The starting design is a 122-residue nanobody (VHH) that sits against ribosomal protein L7Ae from Eubacteriales, using its three CDR loops and part of its framework.

Target sequence: MNNDQHPLLGALGLCRKAGKLLHGYDRVQENALRGKVALVLLTSDASERTVSHMKDACDGIVACEQMPLTSADLAMLTPKPAAVFGVTDEHLAQLCAKYL

Starting nanobody: EVQLVESGGGLVQPGGSLRLSCAASGFTFSDAIMGWFRQAPGQEREFVAWINPDGGRTYYSDSAKGRFTISRDNAKNTVYLQMNSLKPEDTGVYFCAKVQPDPRYRPAEFSWGQGTQVTVSS

A model of the two together, with the target as the first chain:
Amino acid sequence: MNNDQHPLLGALGLCRKAGKLLHGYDRVQENALRGKVALVLLTSDASERTVSHMKDACDGIVACEQMPLTSADLAMLTPKPAAVFGVTDEHLAQLCAKYL
Amino acid sequence: EVQLVESGGGLVQPGGSLRLSCAASGFTFSDAIMGWFRQAPGQEREFVAWINPDGGRTYYSDSAKGRFTISRDNAKNTVYLQMNSLKPEDTGVYFCAKVQPDPRYRPAEFSWGQGTQVTVSS
């Protein structure tokens, strides 16, 4: 996959530019469980434990989807590598969801 | 119109138990996810537990697992938190929360009670 051309990377870049992108397991989970997150996204290389725990925490509360991008694919969006992302704006979350 | 009224807090020694109750009104209780959060002075509210509408699924924070049990009685519109093996770090105001499940790609809506104080003091 050529991630320079993947539209989801572009959509997540827009989320970051708008100040609507959270990253990191603890920060995303805390905000999701407080009603601040519209969509939780997990990288394709997130560990099975991370995927299971985040999906369990979010079940029935907020959408939690695995995306077709790795943590490395998204490295330019964060100060350090992350496997868990949260989109805090519903319209941007719908944009991201088009590419899942 | 949503009203959540917590009760059952108090002062208890370490190792003790308390049972919190939350009486709910103003919404269809059996359709809602219900939860408990807590807040120590100077801290943000922290998640403790949630329970799905029919009571069949629960989720607990790491600090609550094995010691606390969330339950609900849909006939009485009441959610409970049984707290066992209490520790001083469990001290705080405990809030009942209503979480209305939302369509995908929207933040969940939360409604809060006024809270009940739990103090675990040695």

Numbering runs sequentially along each chain and follows no antibody scheme. The nanobody's framework lies against target L33 and R34, while CDR1 and CDR2 meet the target from A57 to I61. CDR3 spreads from the target's R34 to L39 stretch across to the helix bearing E90. All structures here are computed, so every effect on binding is a prediction rather than a measurement.

What does Y105V do, given that this CDR3 tyrosine rests against target L39, A63, A93, Q94 and A97? The predicted effect is strongly negative, and the starting design remains the reference, the best so far. The variant cannot be placed reliably on the target. Valine is hydrophobic, but probably too short to cover this largely nonpolar patch.

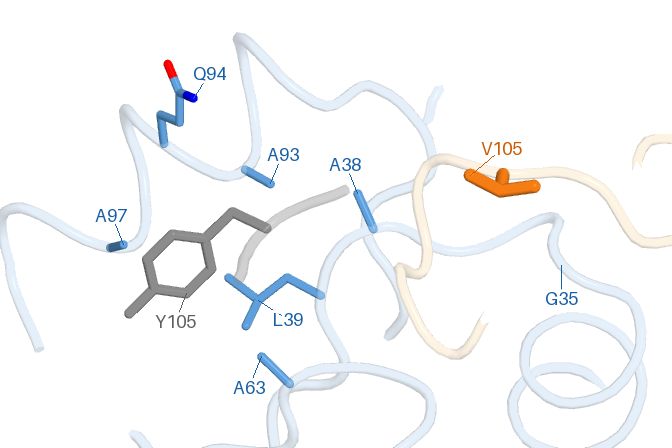
Y105V laid onto the earlier pose near target L39, A63 and A93, with the old side chain gray, the new one orange and target residues blue. Only one of the repeated predictions is pictured each time, with dashes for its possible hydrogen bonds; the description keeps to bonds found in a majority of the models.

How does Y105D fare, putting aspartate in place of the same ring by target L39 and A63? It is a far poorer predicted binder than the reference. No dependable pose emerges, and a likely reason is the cost of losing the ring while bringing a charge toward nonpolar side chains.

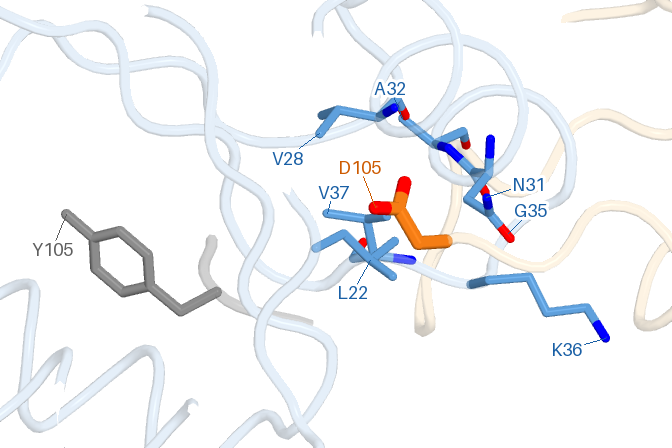
Y105D laid onto the earlier pose, with target A32, G35, K36 and V37.

In CDR2, W50 leans on target I61 and hydrogen-bonds to the backbone of target A57. What follows from W50K? The replacement is predicted to improve binding, and this design becomes the reference. The lysine touches target A57 and I61 and bonds to the backbone of D56 and D59, while binder V99 also reaches target I61. A flexible, positively charged donor plausibly suits the carbonyl oxygens exposed where this target helix ends.

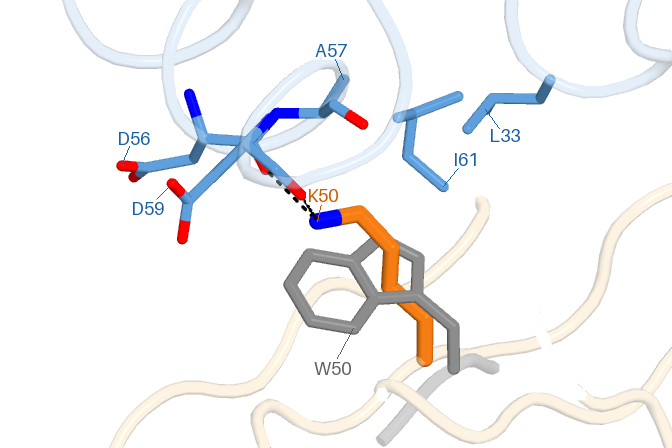
W50K among target D56, A57, D59 and I61.

Nearby in CDR2, Y59 lies against target Q29, D56 and A57, with a hydrogen bond to Q29. Where does Y59L lead? It is predicted to impair binding severely. Leucine touches target L33 and A57 but neither Q29 nor D56, which suggests that a branched side chain cannot span the surface covered by a flat ring.

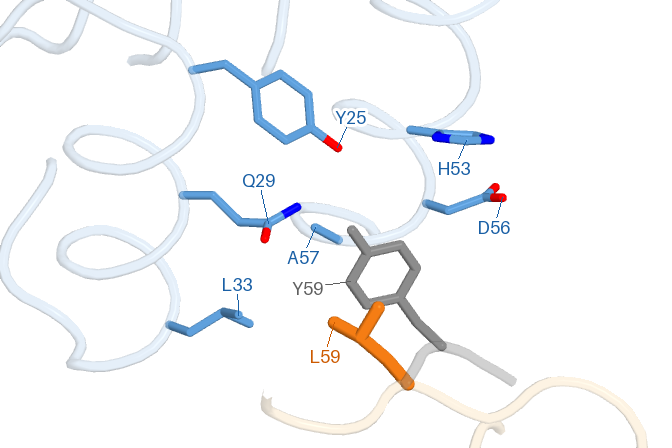
Y59L with target Q29, L33, D56 and A57.

What happens with P107F, at a CDR3 proline that sits on target V37 and A38? The predicted effect is positive, and F107 is carried forward. Phenylalanine keeps those neighbours and adds target K36, T88 and E90, and its backbone hydrogen-bonds to E90. Both the larger surface and the backbone NH, which proline lacks, may contribute.

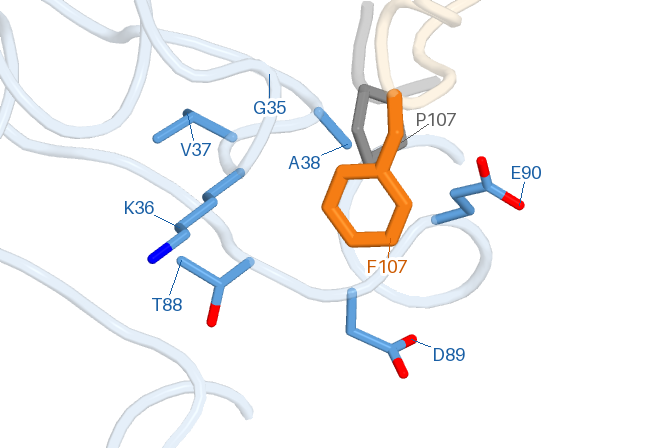
P107F beside target K36, V37, A38, T88 and E90.

In this reference, binder Y59 bonds to target Q29 and rests on D56 and A57. How does removing its hydroxyl through Y59F play out? The design is a better predicted binder and takes over as the reference. The ring stays on target D56 and A57 without the hydrogen bond. Perhaps that bond does not repay the cost of taking the hydroxyl out of water, though the contacts alone do not explain the gain.

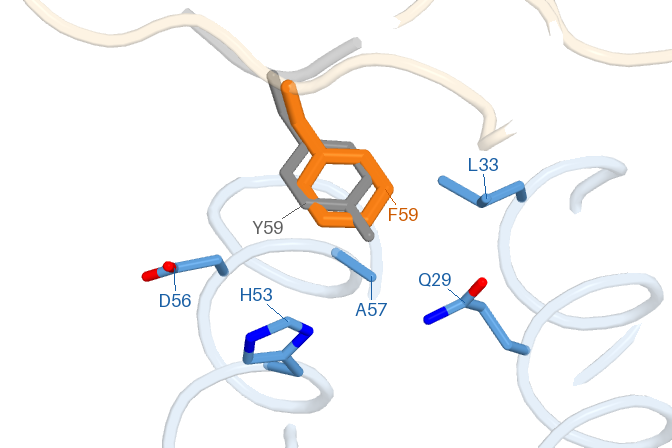
Y59F near target Q29, D56 and A57.

Binder K50 now touches target L33, A57 and I61 and bonds to the backbone of D56, A57 and D59. Binder Y105 covers target L39, A63, A93 and A97 and bonds to E65. What comes of K50Y/Y105Q? The pair is predicted to be very harmful and yields no trustworthy pose. Either loss could matter, and this design cannot separate them.

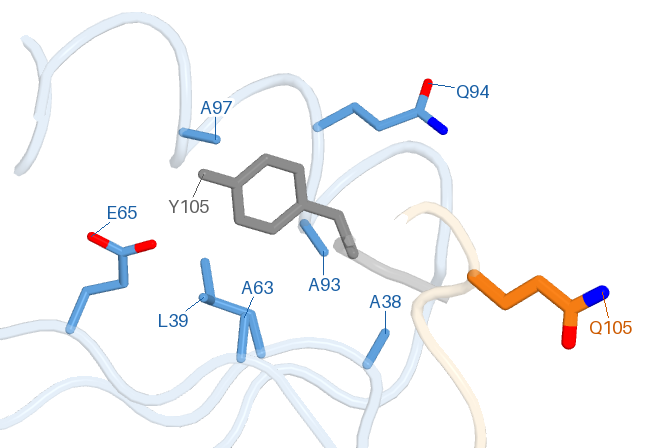
Y105Q laid onto the earlier pose, with target L39, A63, E65 and A93.

What if K50W alone returns tryptophan to the lysine's place by the backbone of target D56, A57 and D59? Predicted binding is greatly impaired. Tryptophan keeps only a contact with target I61, so the missing backbone hydrogen bonds are the likely cause.

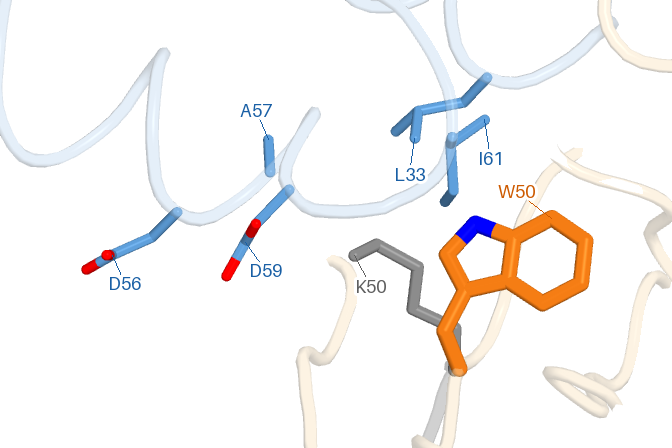
K50W with target D56, A57, D59 and I61.

R57 in CDR2 forms salt bridges with target D56 and D59. How does the design respond to R57H? The replacement is predicted to be harmless, with no clear gain, so the reference stands. Histidine makes no lasting contact, while binder F59 picks up target Q29 and binder D102 picks up target I61. These may compensate, or the salt bridges may be worth little in competition with water.

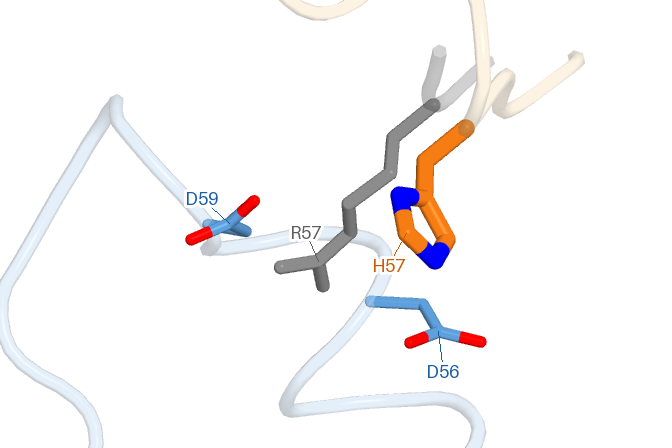
R57H alongside target D56 and D59.

I33 in CDR1 rests on target G60, which D102 in CDR3 only grazes. What is the effect of I33Q/D102V? Together the replacements are predicted to be helpful, and both enter the reference. Binder Q33 just brushes target D59 and G60, and V102 has no persistent partner, so the contacts leave the gain unexplained. Removing a negative charge near an acidic stretch of the target might help, but neither replacement can be credited alone.

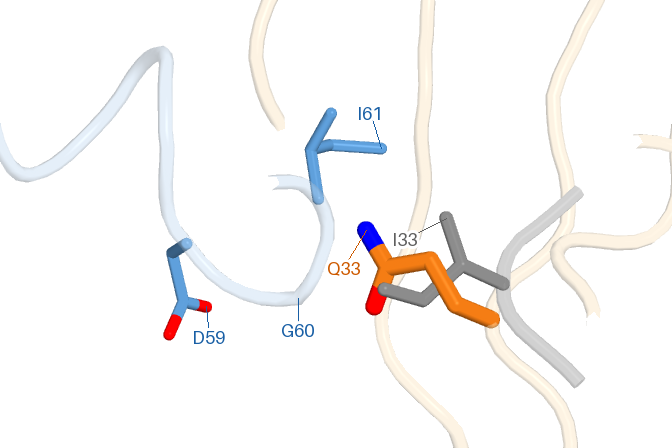
I33Q near target D59, G60 and I61.

What about R106F, at a CDR3 arginine that lies against target E90 and forms a salt bridge with it? The predicted effect is neutral, and R106 stays. Phenylalanine contacts target E90 and Q94, and binder R104 gains a contact with target A63. The added packing may roughly balance the lost charge pair.

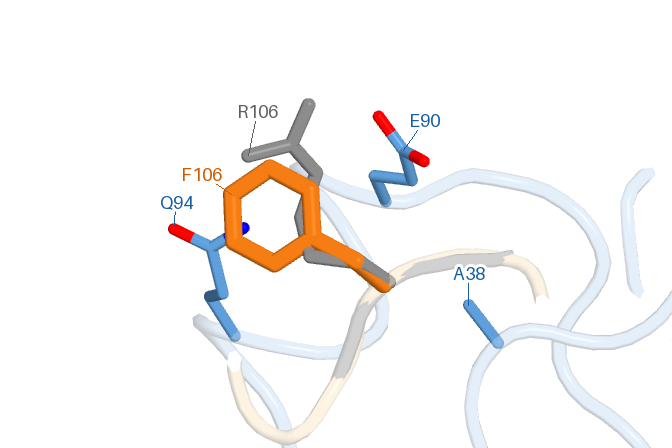
R106F with target A38, E90 and Q94.

With Q33 and V102 in the binder, K50 still bonds to the backbone of target D56, A57 and D59. How does K50W behave in this setting? It gives a poorer predicted binder. Tryptophan touches target D59 and I61 but bonds only to the A57 backbone. Binder Q33 gains target G60, while framework F37 loses target L33. The indole seems to replace only part of the lysine's hydrogen bonding.

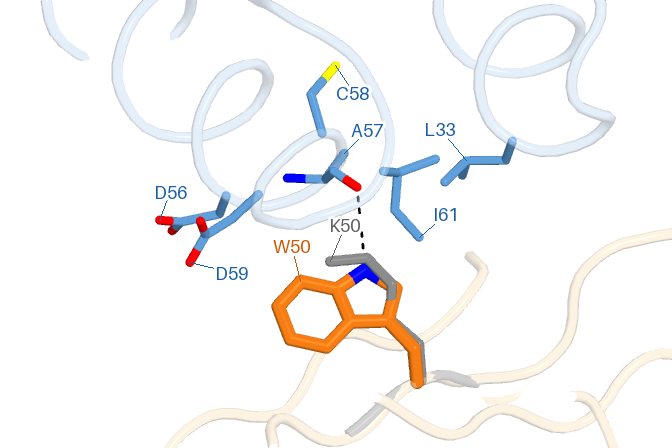
K50W among target L33, D56, A57, D59 and I61.

Binder F59 spans target Q29, D56 and A57. What does a positive charge there, F59R, bring? The replacement is predicted to be highly harmful. Arginine touches only target A57 and forms no salt bridge with D56, and binder F37 comes away from target L33. As with leucine, the loss of the aromatic face is a reasonable explanation.

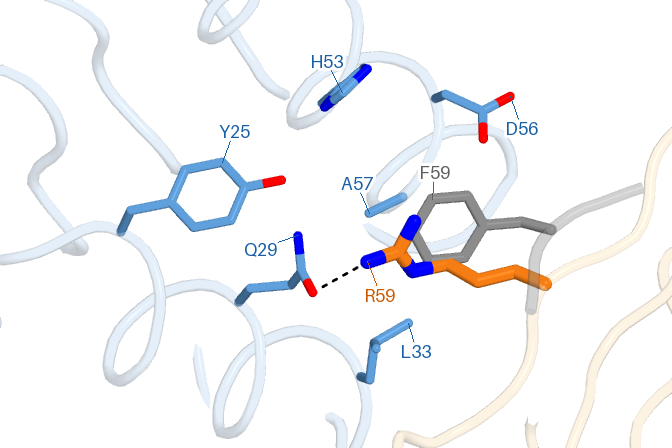
F59R beside target Q29, L33, D56 and A57.

And F107K, where the CDR3 ring covers target G35 through A38, T88 and E90, and the backbone bonds to E90? Predicted binding is essentially unchanged, and the reference keeps F107. Lysine still lies along target K36, A38, T88 and E90, retains the backbone bond and adds a hydrogen bond to the T88 backbone. A long side chain with a free backbone NH appears to serve about as well as the ring.

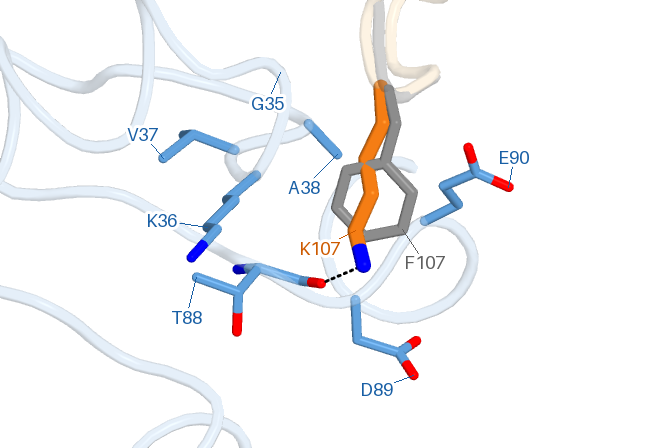
F107K with target K36, A38, T88 and E90.

F110 in CDR3 makes only glancing contact with target L33, R34, G35 and I61. What results from F110N? The predicted effect is large and negative. The nanobody shifts, with N110 touching target G60 and bonding to its backbone. Binder Q33 gains hydrogen bonds to target D56 and D59, and binder F47 meets target I61. However, framework F37 loses target L33, and framework E44 loses its salt bridges to target R34 and K36. The ring may therefore help hold the nanobody in an orientation that lets its framework engage.

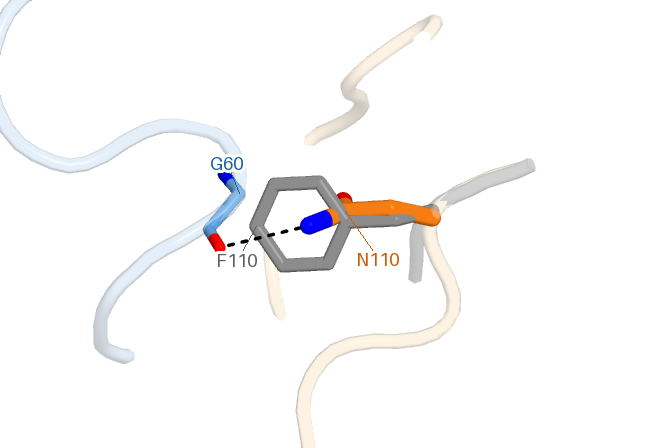
F110N near target G60, with the old binder laid onto the new pose.

How does F110Y compare with the reference, adding a hydroxyl to the ring that skims target L33 and its neighbours? It is predicted to be harmless but no better, so F110 remains. Tyrosine bonds to the backbone of target L33, while binder K50 loses touch with that residue. This fits the idea that the ring's bulk is what counts here.

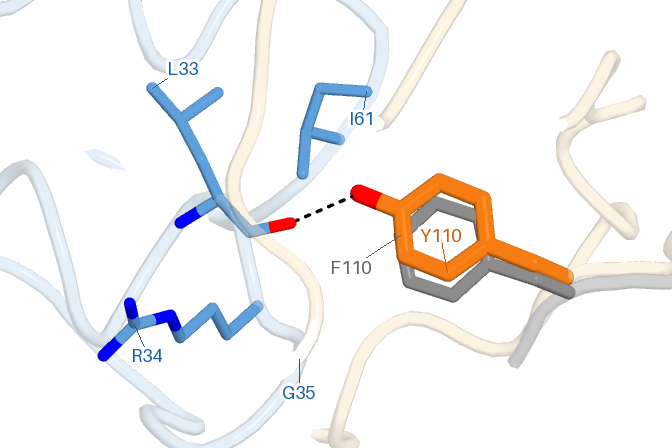
F110Y with target L33, R34, G35 and I61.

What does K50F make of the site where the binder's lysine touches target L33, A57 and I61 and bonds to the helix end? It is predicted to impair binding. Phenylalanine keeps target L33 and I61, but binder F37 loses L33. With no side-chain donor for the backbone carbonyls, nonpolar contact is apparently not enough.

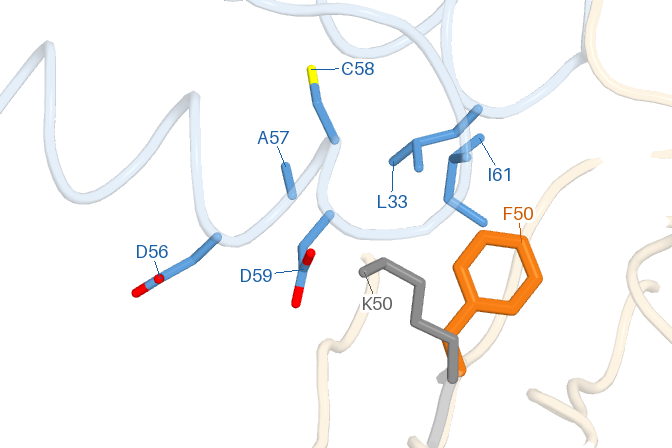
K50F among target L33, D56, A57, D59 and I61.

And how does K50Y fare on its own, with a hydroxyl-bearing ring replacing the lysine that bonds to target D56, A57 and D59? This design is also a poorer predicted binder than the reference. Tyrosine touches target L33 and I61 and bonds to the L33 backbone. Binder Q33 gains target G60, and binder F37 again loses target L33. The new hydrogen bond seems an inadequate substitute for those at the helix end.

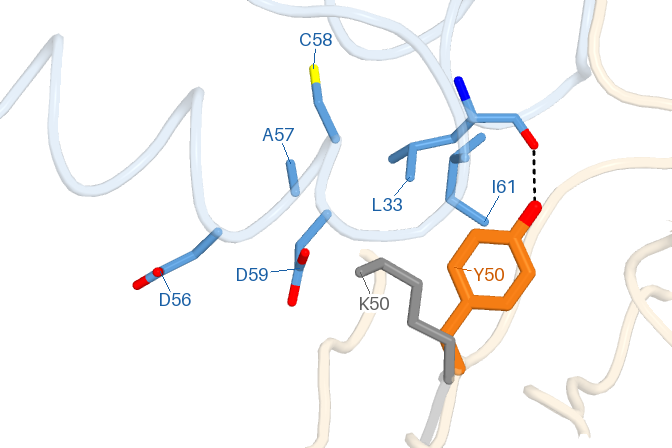
K50Y among target L33, D56, A57, D59 and I61.

Binder F59 lies over target Q29, D56 and A57, and binder Y105 covers target L39, A63, A93 and A97 while bonding to E65. What happens when F59I/Y105M exchanges both for aliphatic side chains? The predicted effect is strongly negative, and the nanobody finds no reliable placement. The blame cannot be divided, but the result agrees with the earlier designs that remove either ring.

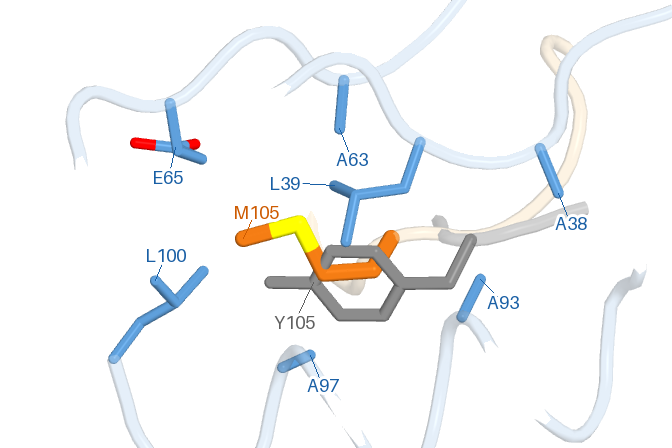
Y105M with target L39, A63, E65, A93 and A97.

The best design overall is the reference carrying I33Q/W50K/Y59F/D102V/P107F. It is a far better predicted binder than the start, and its interface is modelled with confidence.

Final nanobody: EVQLVESGGGLVQPGGSLRLSCAASGFTFSDAQMGWFRQAPGQEREFVAKINPDGGRTFYSDSAKGRFTISRDNAKNTVYLQMNSLKPEDTGVYFCAKVQPVPRYRFAEFSWGQGTQVTVSS

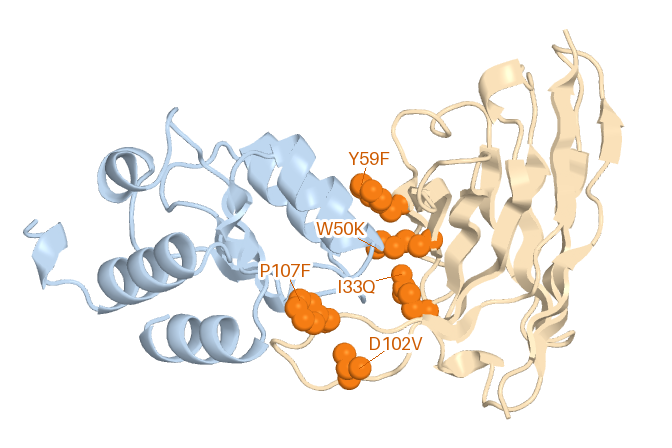
The whole final complex, with the target pale blue, the binder pale orange and side chains that differ from the start as orange spheres.

Against this target, the predictions favor an interface carried by binder positions 50, 59 and 105. Lysine at 50 offers hydrogen bonds to the backbone of target D56, A57 and D59. A ring at 59, preferably phenylalanine, lies over target Q29, D56 and A57. Tyrosine at 105 covers the nonpolar patch around target L39 and A63 and reaches E65.

Around these, the predictions favor phenylalanine or lysine over proline at binder position 107, phenylalanine or tyrosine at 110, and Q33 with V102 as a pair. In the favored pose, framework F37 and F47 stay on target L33, and framework E44 pairs with target R34 and K36. The binder's arginines at 57 and 106 are more negotiable, accepting histidine and phenylalanine respectively. The changes to avoid in the binder, on these predictions, are an aromatic residue at 50, loss of the ring at 59 or 105, and a small polar residue at 110, however lightly that position seems to touch the target.